Scientist: How does an antibody grip a site where leucines and a phenylalanine sit among charged and polar side chains? The target is a bacterial anticodon-binding domain-containing protein, and the binder is an Fv, numbered sequentially along each chain.

Target sequence: MAVFPLLRNKPALVEKARGIYQQIKNMTSRLVMFDDNGNIGKRYRRQDEIGTPWCVTIDFQTLEDDTVTLRARDTGEQERVAIDNLIDRMGEGSKI

Starting Fv: VH: QVQLVQSGAEVKKPGASVKVSCKASGYTFTSYYMNWVRQAPGQGLEWIGVIDPGKDKTWLDQKFKDRVTITVDKSTSTAYMELSSLRSEDTAVYYCARFDPAYMYIDYWGQGTLVTVSS VL: EIVLTQSPATLSLSPGERATLSCRASESGNYYGIYLFNWFQQKPGQPPKLLIHATDELASGVPSRFSGSGSGTDFTLTISSLEPEDFAVYFCQQIYKRIHTFGGGTKVEIK

Modelled complex:
Amino acid sequence: MAVFPLLRNKPALVEKARGIYQQIKNMTSRLVMFDDNGNIGKRYRRQDEIGTPWCVTIDFQTLEDDTVTLRARDTGEQERVAIDNLIDRMGEGSKI
Amino acid sequence: QVQLVQSGAEVKKPGASVKVSCKASGYTFTSYYMNWVRQAPGQGLEWIGVIDPGKDKTWLDQKFKDRVTITVDKSTSTAYMELSSLRSEDTAVYYCARFDPAYMYIDYWGQGTLVTVSS
Amino acid sequence: EIVLTQSPATLSLSPGERATLSCRASESGNYYGIYLFNWFQQKPGQPPKLLIHATDELASGVPSRFSGSGSGTDFTLTISSLEPEDFAVYFCQQIYKRIHTFGGGTKVEIK
Repeated sequence: MAVFPLLRNKPALVEKARGIYQQIKNMTSRLVMFDDNGNIGKRYRRQDEIGTPWCVTIDFQTLEDDTVTLRARDTGEQERVAIDNLIDRMGEGSKI
Repeated sequence: QVQLVQSGAEVKKPGASVKVSCKASGYTFTSYYMNWVRQAPGQGLEWIGVIDPGKDKTWLDQKFKDRVTITVDKSTSTAYMELSSLRSEDTAVYYCARFDPAYMYIDYWGQGTLVTVSS
Repeated sequence: EIVLTQSPATLSLSPGERATLSCRASESGNYYGIYLFNWFQQKPGQPPKLLIHATDELASGVPSRFSGSGSGTDFTLTISSLEPEDFAVYFCQQIYKRIHTFGGGTKVEIK
């Protein structure tokens, strides 16, 4: 799993993403990475190339309601989920 | 394929009302806000208001507060803007425009609806 | 009430020249330490097209010759080297407390 701020030059988004990254690390035994390099499209491509199954993006709506965008590598589909529901949404039959 | 398809042009007399529709497709309607913006002939953009369809909450420019109603029908993914007590200065192209609260910007615009107010 | 003042109203330039468009807000807006200040391009008979968001972020598919900057009440759109397709009207927009405000526009026209 990789965790991104939507915009790397916006400290409020980066700080929020760091906090959520730590929360997610405490919720799962899966490898969780933090990535703020390049723009959001380059980050998705980079993670797809290395086989990361899930990407989590922290955006301006996250600042309002603590929901995040969850992107699945296998489908490329995105949905907005609450942080507490992330594990359930990731297709929880796989506990790597 | 996000699409915003607006209702057709309208010709109205002063004092009448107009209701413009905006049918959205290609995305989850309740996940984005809908703006209404108008542009009088040869003039700049004027914000009217915005609705959050998920929470059914609106914010309006103060100058329109008493004359504008913005609503949605979630079952048809359609937004509406009704402007009452029309005047000749209300002649404009009226746009619906999708607002993405994740990015805090407008990303898609409807084709526009010309409303002409003349006696 | 917030007013955005764009200057100049008209900018007459040739292809290859640098364009600098100014937008001044009557009131500073701040959203979690960020200025929600957007720039749009509009050509005749078309709806506006987003160029820049959050002051300095380039929108998807927009050429790198476009850039934005500013803070407080003073914001700038720069086109480093004008292409023929860049002769259009440009609008700034501020978002503050869910209220949107547009500037009056700057027309960039061929000299």

Colleague: It has to cover the greasy groups without stranding the polar ones. Every structure and outcome here is computed, not measured.

Scientist: Take heavy p.Tyr103Ser with light p.Tyr31Arg/p.Ile34Asn/p.Glu57Trp. On the target, Tyr103 touches Leu6, Tyr31 meets Phe60 and hydrogen-bonds to Glu64, and Ile34 covers Lys10 and Phe60. Glu57 touches Leu7 and pairs with Lys10. Before I order this mutant, does it hurt binding?

Colleague: Yes, predicted binding suffers. Arg31 pairs with target Glu64 and Trp57 spreads along the target's Leu7 loop, but Ser103 only grazes the surface and Asn34 disengages. Lost hydrophobic cover probably outweighs the gains.

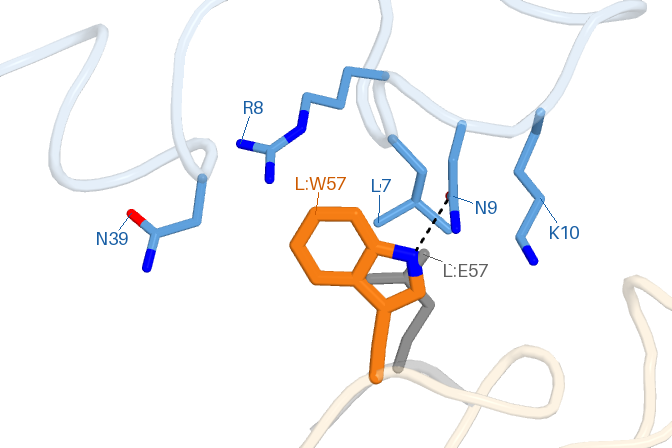
Light p.Glu57Trp near target Leu7, Asn9 and Lys10, with the old side chain gray, the new one orange and target residues blue. The close-ups each come from a single predicted structure, whose polar contacts are dashed; the text follows the consensus of the predictions, so the two can differ.

Scientist: Heavy Pro101 makes a backbone hydrogen bond with target Gln61, light Tyr32 rests on target Leu63, and light Ala54's backbone bonds to target Lys10. If heavy p.Pro101Asn and light p.Tyr32Met/p.Ala54Glu/p.Glu57Ala were the only differences, would binding remain the same?

Colleague: No, it is predicted to decrease sharply. No reliable bound arrangement emerges, so I can't single out a cause.

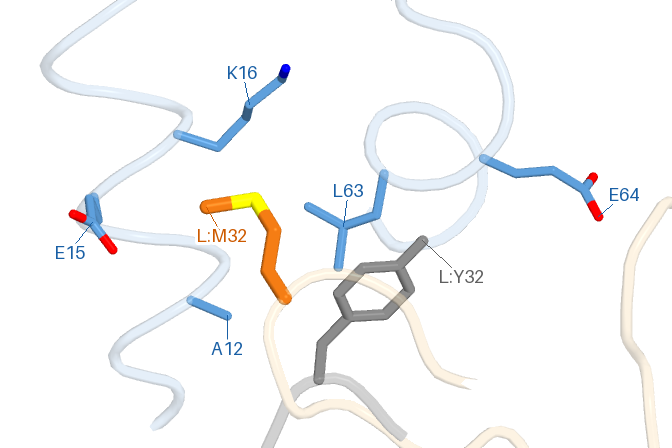
Light p.Tyr32Met near target Ala12, Leu63 and Glu64.

Scientist: Light Tyr31 and Arg98 both engage target Glu64, the latter through a salt bridge. Tell me what light p.Tyr31Lys/p.Arg98Ser does to affinity.

Colleague: It leaves predicted affinity about unchanged. Ser98 lets go while Lys31 takes up a salt bridge to that glutamate, so one positive charge may substitute for another.

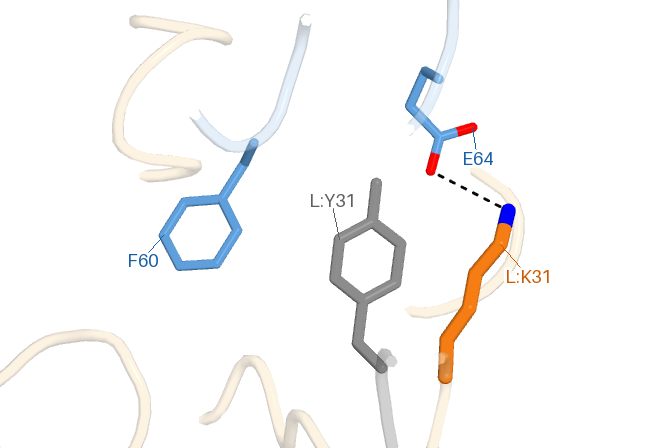
Light p.Tyr31Lys with target Phe60 and Glu64.

Scientist: Beside heavy Pro101, Ala102 touches target Asp59 and bonds backbone to backbone with target Phe60. Light Asp56 pairs with target Lys10. Is the binder improved by heavy p.Pro101Ser/p.Ala102Pro and light p.Tyr32Ile/p.Asp56Asn?

Colleague: It appears not; modelled binding worsens. Pro102 keeps alanine's contacts, but Ser101 trades the backbone pairing and packing with target Gln61 for a different hydrogen bond. Ile32 shifts from target Leu63 to Ala12, and Asn56 offers Lys10 only a neutral hydrogen bond. Any of these could contribute.

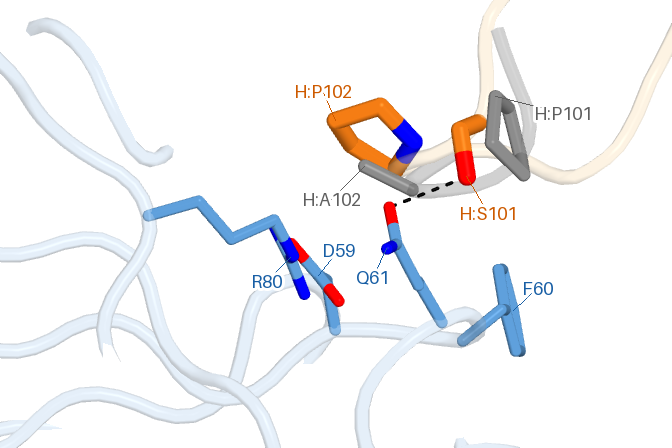
Heavy p.Pro101Ser/p.Ala102Pro with target Asp59, Phe60 and Gln61.

Scientist: If we make heavy p.Ala102Val/p.Tyr103Trp and light p.Tyr31His/p.Arg98Thr, do we lose affinity? The old heavy residues touch target Asp59, Phe60 and Leu6, and the light ones hold target Glu64.

Colleague: Yes, predicted affinity falls. Val102 adds target Leu6, and Trp103 reaches target Leu7 and Ile40. However, His31 only brushes target Glu64 and Thr98 leaves it, so abandoning that carboxylate may cost more than the packing earns.

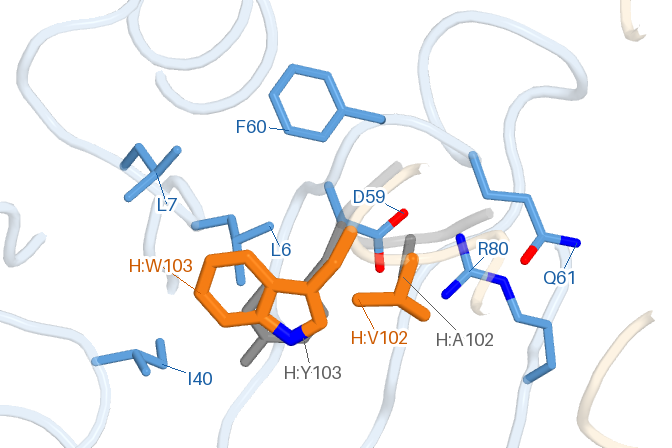
Heavy p.Ala102Val/p.Tyr103Trp near target Leu6, Leu7, Ile40 and Asp59.

Scientist: Consider heavy p.Ala102Gly with light p.Tyr31Leu/p.Tyr32His/p.Ala54Asp, changing residues that meet target Phe60, Glu64, Leu63 and Lys10. Pick the word for its binding: stronger or weaker?

Colleague: Much weaker, by prediction, and the complex is too uncertain to read. Glycine could loosen the heavy loop, and aspartate could be awkward at a backbone contact, but neither is isolated.

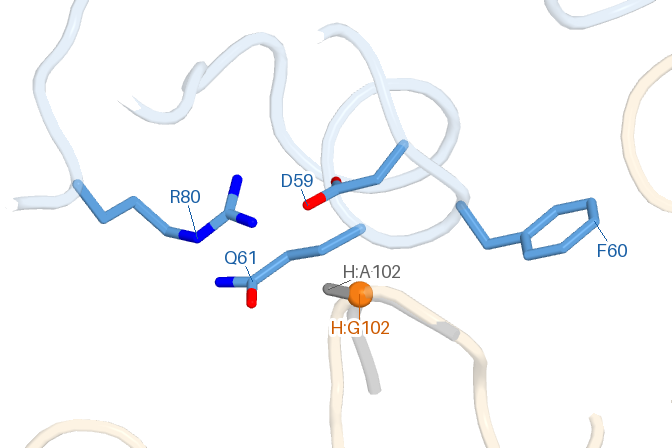
Heavy p.Ala102Gly with target Asp59, Phe60 and Gln61.

Scientist: Before I order heavy p.Ala102Tyr with light p.Tyr31Ile, does it hurt binding? Both old residues contact target Phe60.

Colleague: Yes, predicted binding suffers badly, with no trustworthy docking. A tyrosine ring may not fit where the heavy backbone approaches the target so closely, though Ile31 could share the blame.

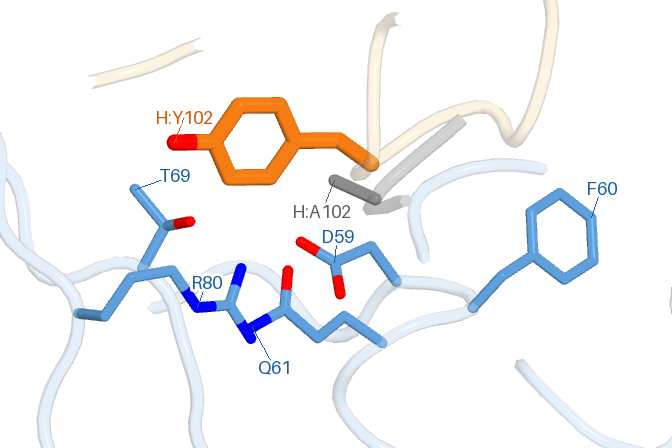
Heavy p.Ala102Tyr near target Asp59, Phe60, Thr69 and Arg80.

Scientist: Light Tyr31 lies against target Phe60 and hydrogen-bonds to Glu64, while light Glu57 touches target Leu7 and pairs with Lys10. With only light p.Tyr31Phe/p.Glu57Asn, would binding remain the same?

Colleague: No, it is predicted to increase, and this mutant becomes the current lead. Phe31 keeps the packing without the hydroxyl. Asn57 stays on target Leu7 and hydrogen-bonds to Asn9 and Lys10, while light Asp56 also gains a bond to Asn9. An amide both donates and accepts hydrogen bonds, which may suit this loop, but the edits share the credit.

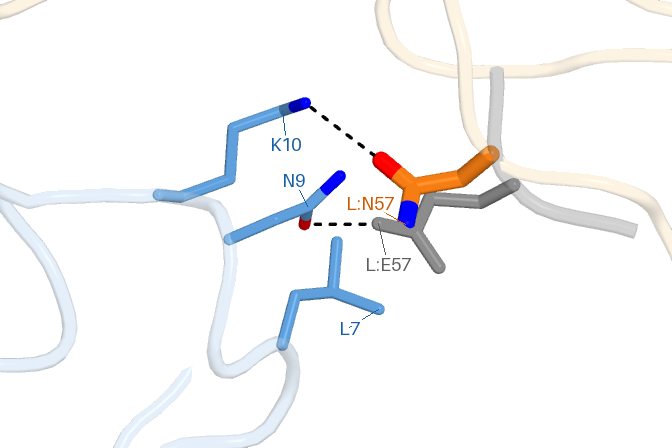
Light p.Glu57Asn with target Leu7, Asn9 and Lys10.

Scientist: In the current lead, light Tyr32 both rests on target Leu63 and hydrogen-bonds to its backbone. Light Ala54 still bonds to target Lys10. Tell me what light p.Tyr32Phe/p.Ala54Gly does to affinity.

Colleague: It lowers predicted affinity. Phe32 keeps the packing but loses the hydrogen bond, and Gly54 retains its backbone contact. The missing hydroxyl is a plausible cause, as is glycine's flexibility.

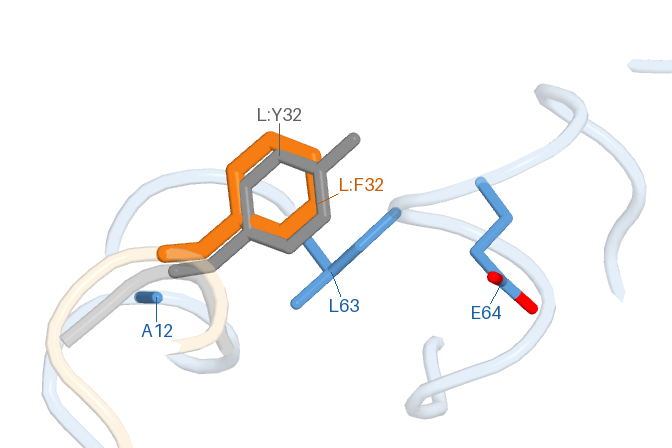
Light p.Tyr32Phe with target Ala12, Leu63 and Glu64.

Scientist: Heavy Tyr103 sits on target Leu6, and light Phe31 on target Phe60 and Glu64. Is the current lead improved by heavy p.Tyr103Trp with light p.Phe31Thr?

Colleague: It appears not; little changes in the prediction. Trp103 adds target Ile40, while Thr31 makes no lasting contact. The gain and loss may cancel, or both positions may be tolerant.

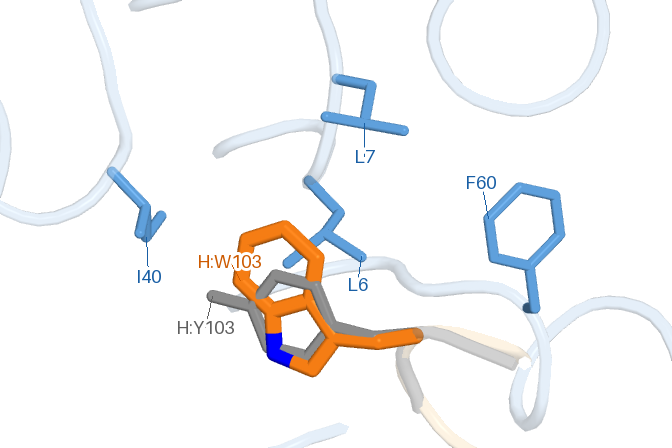
Heavy p.Tyr103Trp near target Leu6, Leu7 and Ile40.

Scientist: Light Ile34 now nestles among target Lys10, Ala12 and Phe60, and light Ala54 bonds to that same lysine. If we make light p.Ile34Thr/p.Ala54Phe, do we lose affinity?

Colleague: Yes, predicted affinity falls steeply, and the Fv finds no convincing placement. Threonine offers less hydrophobic surface, and phenylalanine may crowd the close backbone approach.

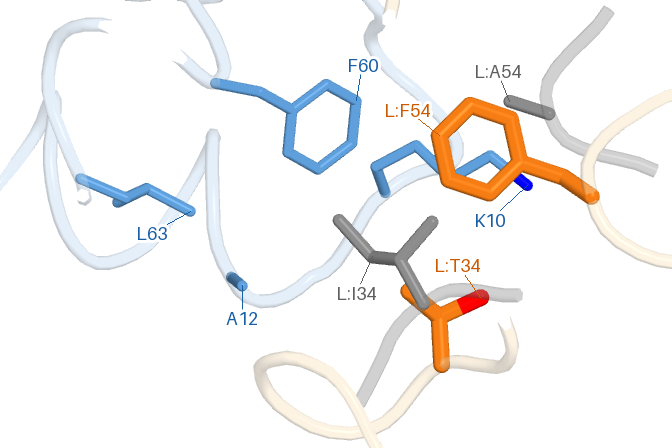
Light p.Ile34Thr/p.Ala54Phe near target Lys10, Ala12 and Phe60.

Scientist: Light p.Tyr32Pro/p.Ile34Leu/p.Ala54Gln/p.Arg98Gln replaces residues touching target Leu63, Phe60, Lys10 and Glu64. Stronger or weaker?

Colleague: Far weaker in the model, with no dependable contacts to inspect. Proline could distort its loop. Also, every mutant so far that enlarges light Ala54 fares very poorly, which suggests limited room, although other edits always accompany it.

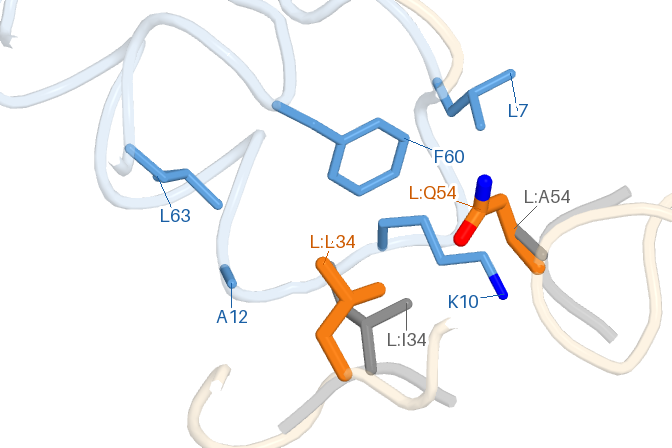
Light p.Ile34Leu/p.Ala54Gln near target Leu7, Lys10, Ala12 and Phe60.

Scientist: Light Asp56 hydrogen-bonds to target Asn9 and shares target Lys10 with light Ala54. Before I order light p.Ala54Gly/p.Asp56Asn, does it hurt binding?

Colleague: Yes, predicted binding suffers. Gly54 keeps its backbone bond and Asn56 hydrogen-bonds to both target residues, but the salt bridge disappears. Charge may matter here, though Gly54 is again a suspect.

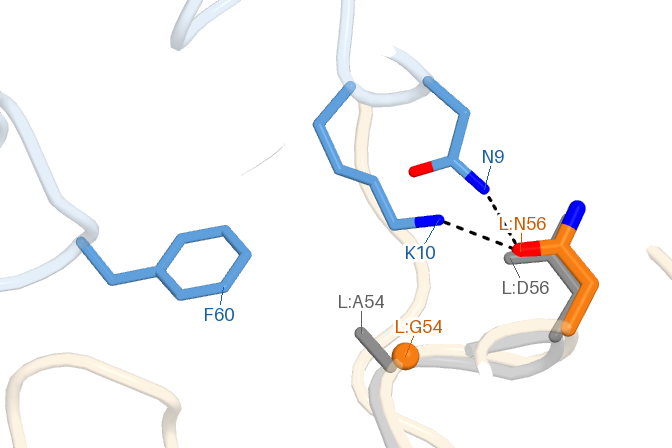
Light p.Ala54Gly/p.Asp56Asn with target Asn9, Lys10 and Phe60.

Scientist: With heavy p.Pro101Glu and light p.Phe31Gln/p.Asp56Gly/p.Arg98Leu, would binding remain the same? The old residues cover target Gln61 and Phe60 and form salt bridges to target Lys10 and Glu64.

Colleague: No, it is expected to decrease greatly, and the binding geometry is unresolved. Removing the charged partners on both sides of the site is one possible reason.

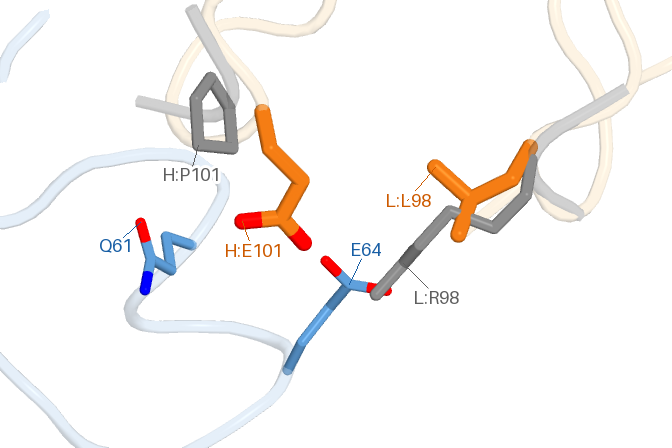
Heavy p.Pro101Glu and light p.Arg98Leu with target Gln61 and Glu64, the mutant laid onto the earlier design's pose.

Scientist: Tell me what heavy p.Ala102Val/p.Tyr103Asp with light p.Ile34Leu/p.Asp56Glu does to affinity. The old heavy residues meet target Asp59, Phe60 and Leu6, and both light ones touch target Lys10.

Colleague: It lowers predicted affinity drastically, leaving no credible complex. Aspartate would put a charge against target Leu6, a poor match, but the other edits may contribute.

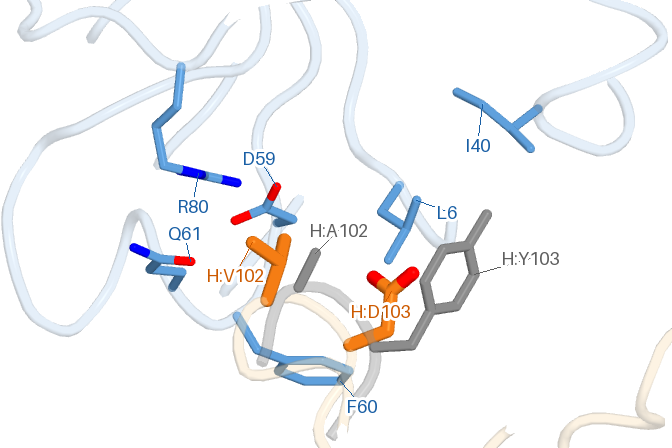
Heavy p.Ala102Val/p.Tyr103Asp near target Leu6, Ile40 and Asp59, the mutant superimposed on the earlier design's pose.

Scientist: Heavy Met104 leans on target Phe60, and light Asp56 links target Asn9 and Lys10. Is the current lead improved by heavy p.Met104Asn with light p.Asp56Glu?

Colleague: It appears not; computed binding worsens. Asn104 still touches the ring, and Glu56 keeps the salt bridge but loses target Asn9. The longer acid may fit less well, or the shorter Asn104 may cover the ring less effectively.

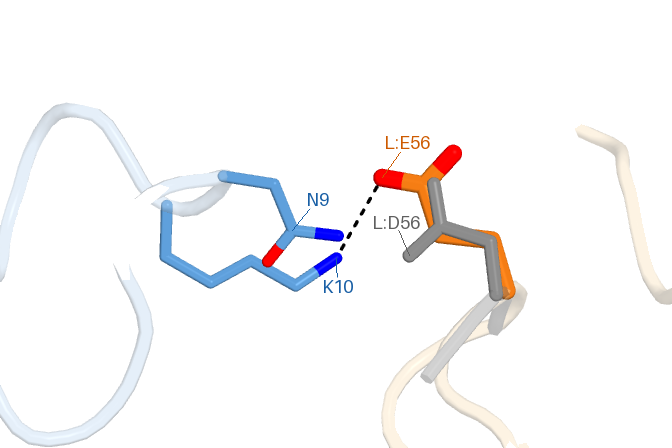
Light p.Asp56Glu with target Asn9 and Lys10.

Scientist: If we make heavy p.Tyr103His/p.Met104Gln and light p.Lys97Asn/p.Arg98Lys, do we lose affinity? Tyr103 and Met104 touch target Leu6 and Phe60, Lys97 has no stable contact, and Arg98 pairs with target Glu64.

Colleague: No, we gain predicted affinity, making this the current lead. His103, Gln104 and Lys98 keep their predecessors' partners, Asn97 stays uninvolved, and light Tyr32 adds packing against target Glu64. Such similar contacts don't really explain the gain.

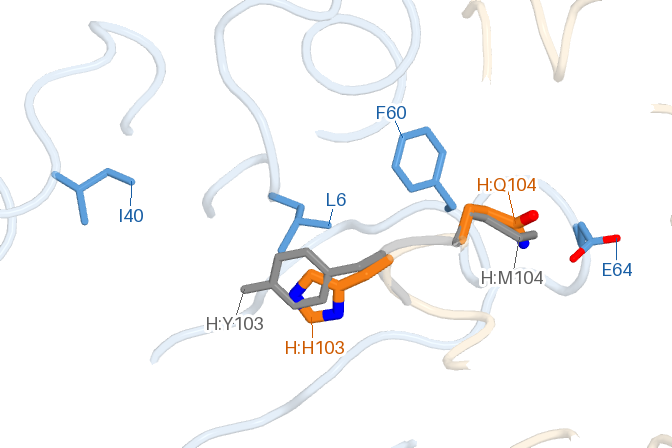
Heavy p.Tyr103His/p.Met104Gln near target Leu6, Ile40 and Phe60.

Scientist: Which design is best overall?

Colleague: That one, carrying heavy p.Tyr103His/p.Met104Gln and light p.Tyr31Phe/p.Glu57Asn/p.Lys97Asn/p.Arg98Lys. It is predicted to bind far better than the starting Fv, though confidence in its interface is only moderate.

Final Fv: VH: QVQLVQSGAEVKKPGASVKVSCKASGYTFTSYYMNWVRQAPGQGLEWIGVIDPGKDKTWLDQKFKDRVTITVDKSTSTAYMELSSLRSEDTAVYYCARFDPAHQYIDYWGQGTLVTVSS VL: EIVLTQSPATLSLSPGERATLSCRASESGNFYGIYLFNWFQQKPGQPPKLLIHATDNLASGVPSRFSGSGSGTDFTLTISSLEPEDFAVYFCQQIYNKIHTFGGGTKVEIK

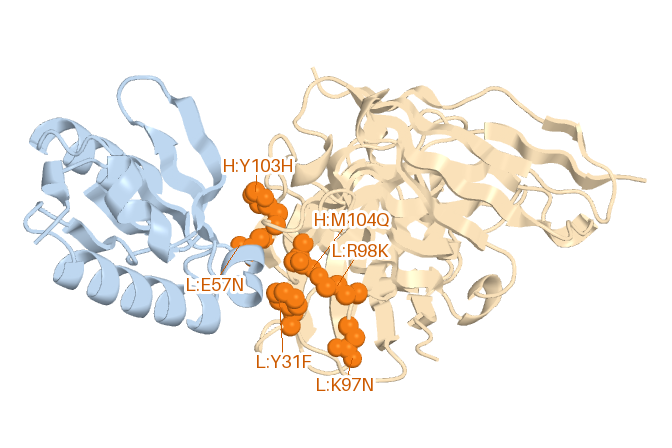
The whole final complex, with the target pale blue, the binder pale orange and side chains that differ from the start as orange spheres.

Scientist: So what does this target want from a binder?

Colleague: The predictions favor surrounding target Phe60 with light Phe31, Ile34 and Leu36 and heavy Gln104. Heavy Ala102 pairs with its backbone, while heavy Pro101 rests on target Gln61. Target Leu6 suits a ring at heavy 103, and target Leu63 suits light Tyr32, hydroxyl included.

On the target's Leu7-to-Lys10 loop, they favor a small alanine at light 54, a short acid at light 56 and an amide at light 57, with light His53 against Leu7. Target Glu64 is best given a positive partner, here light Lys98.

They disfavor bulk or glycine at light 54 and heavy 102, polar replacements for light Ile34, and leaving target Lys10 or Glu64 without a countercharge. Since every mutant combines edits, these preferences remain inferences.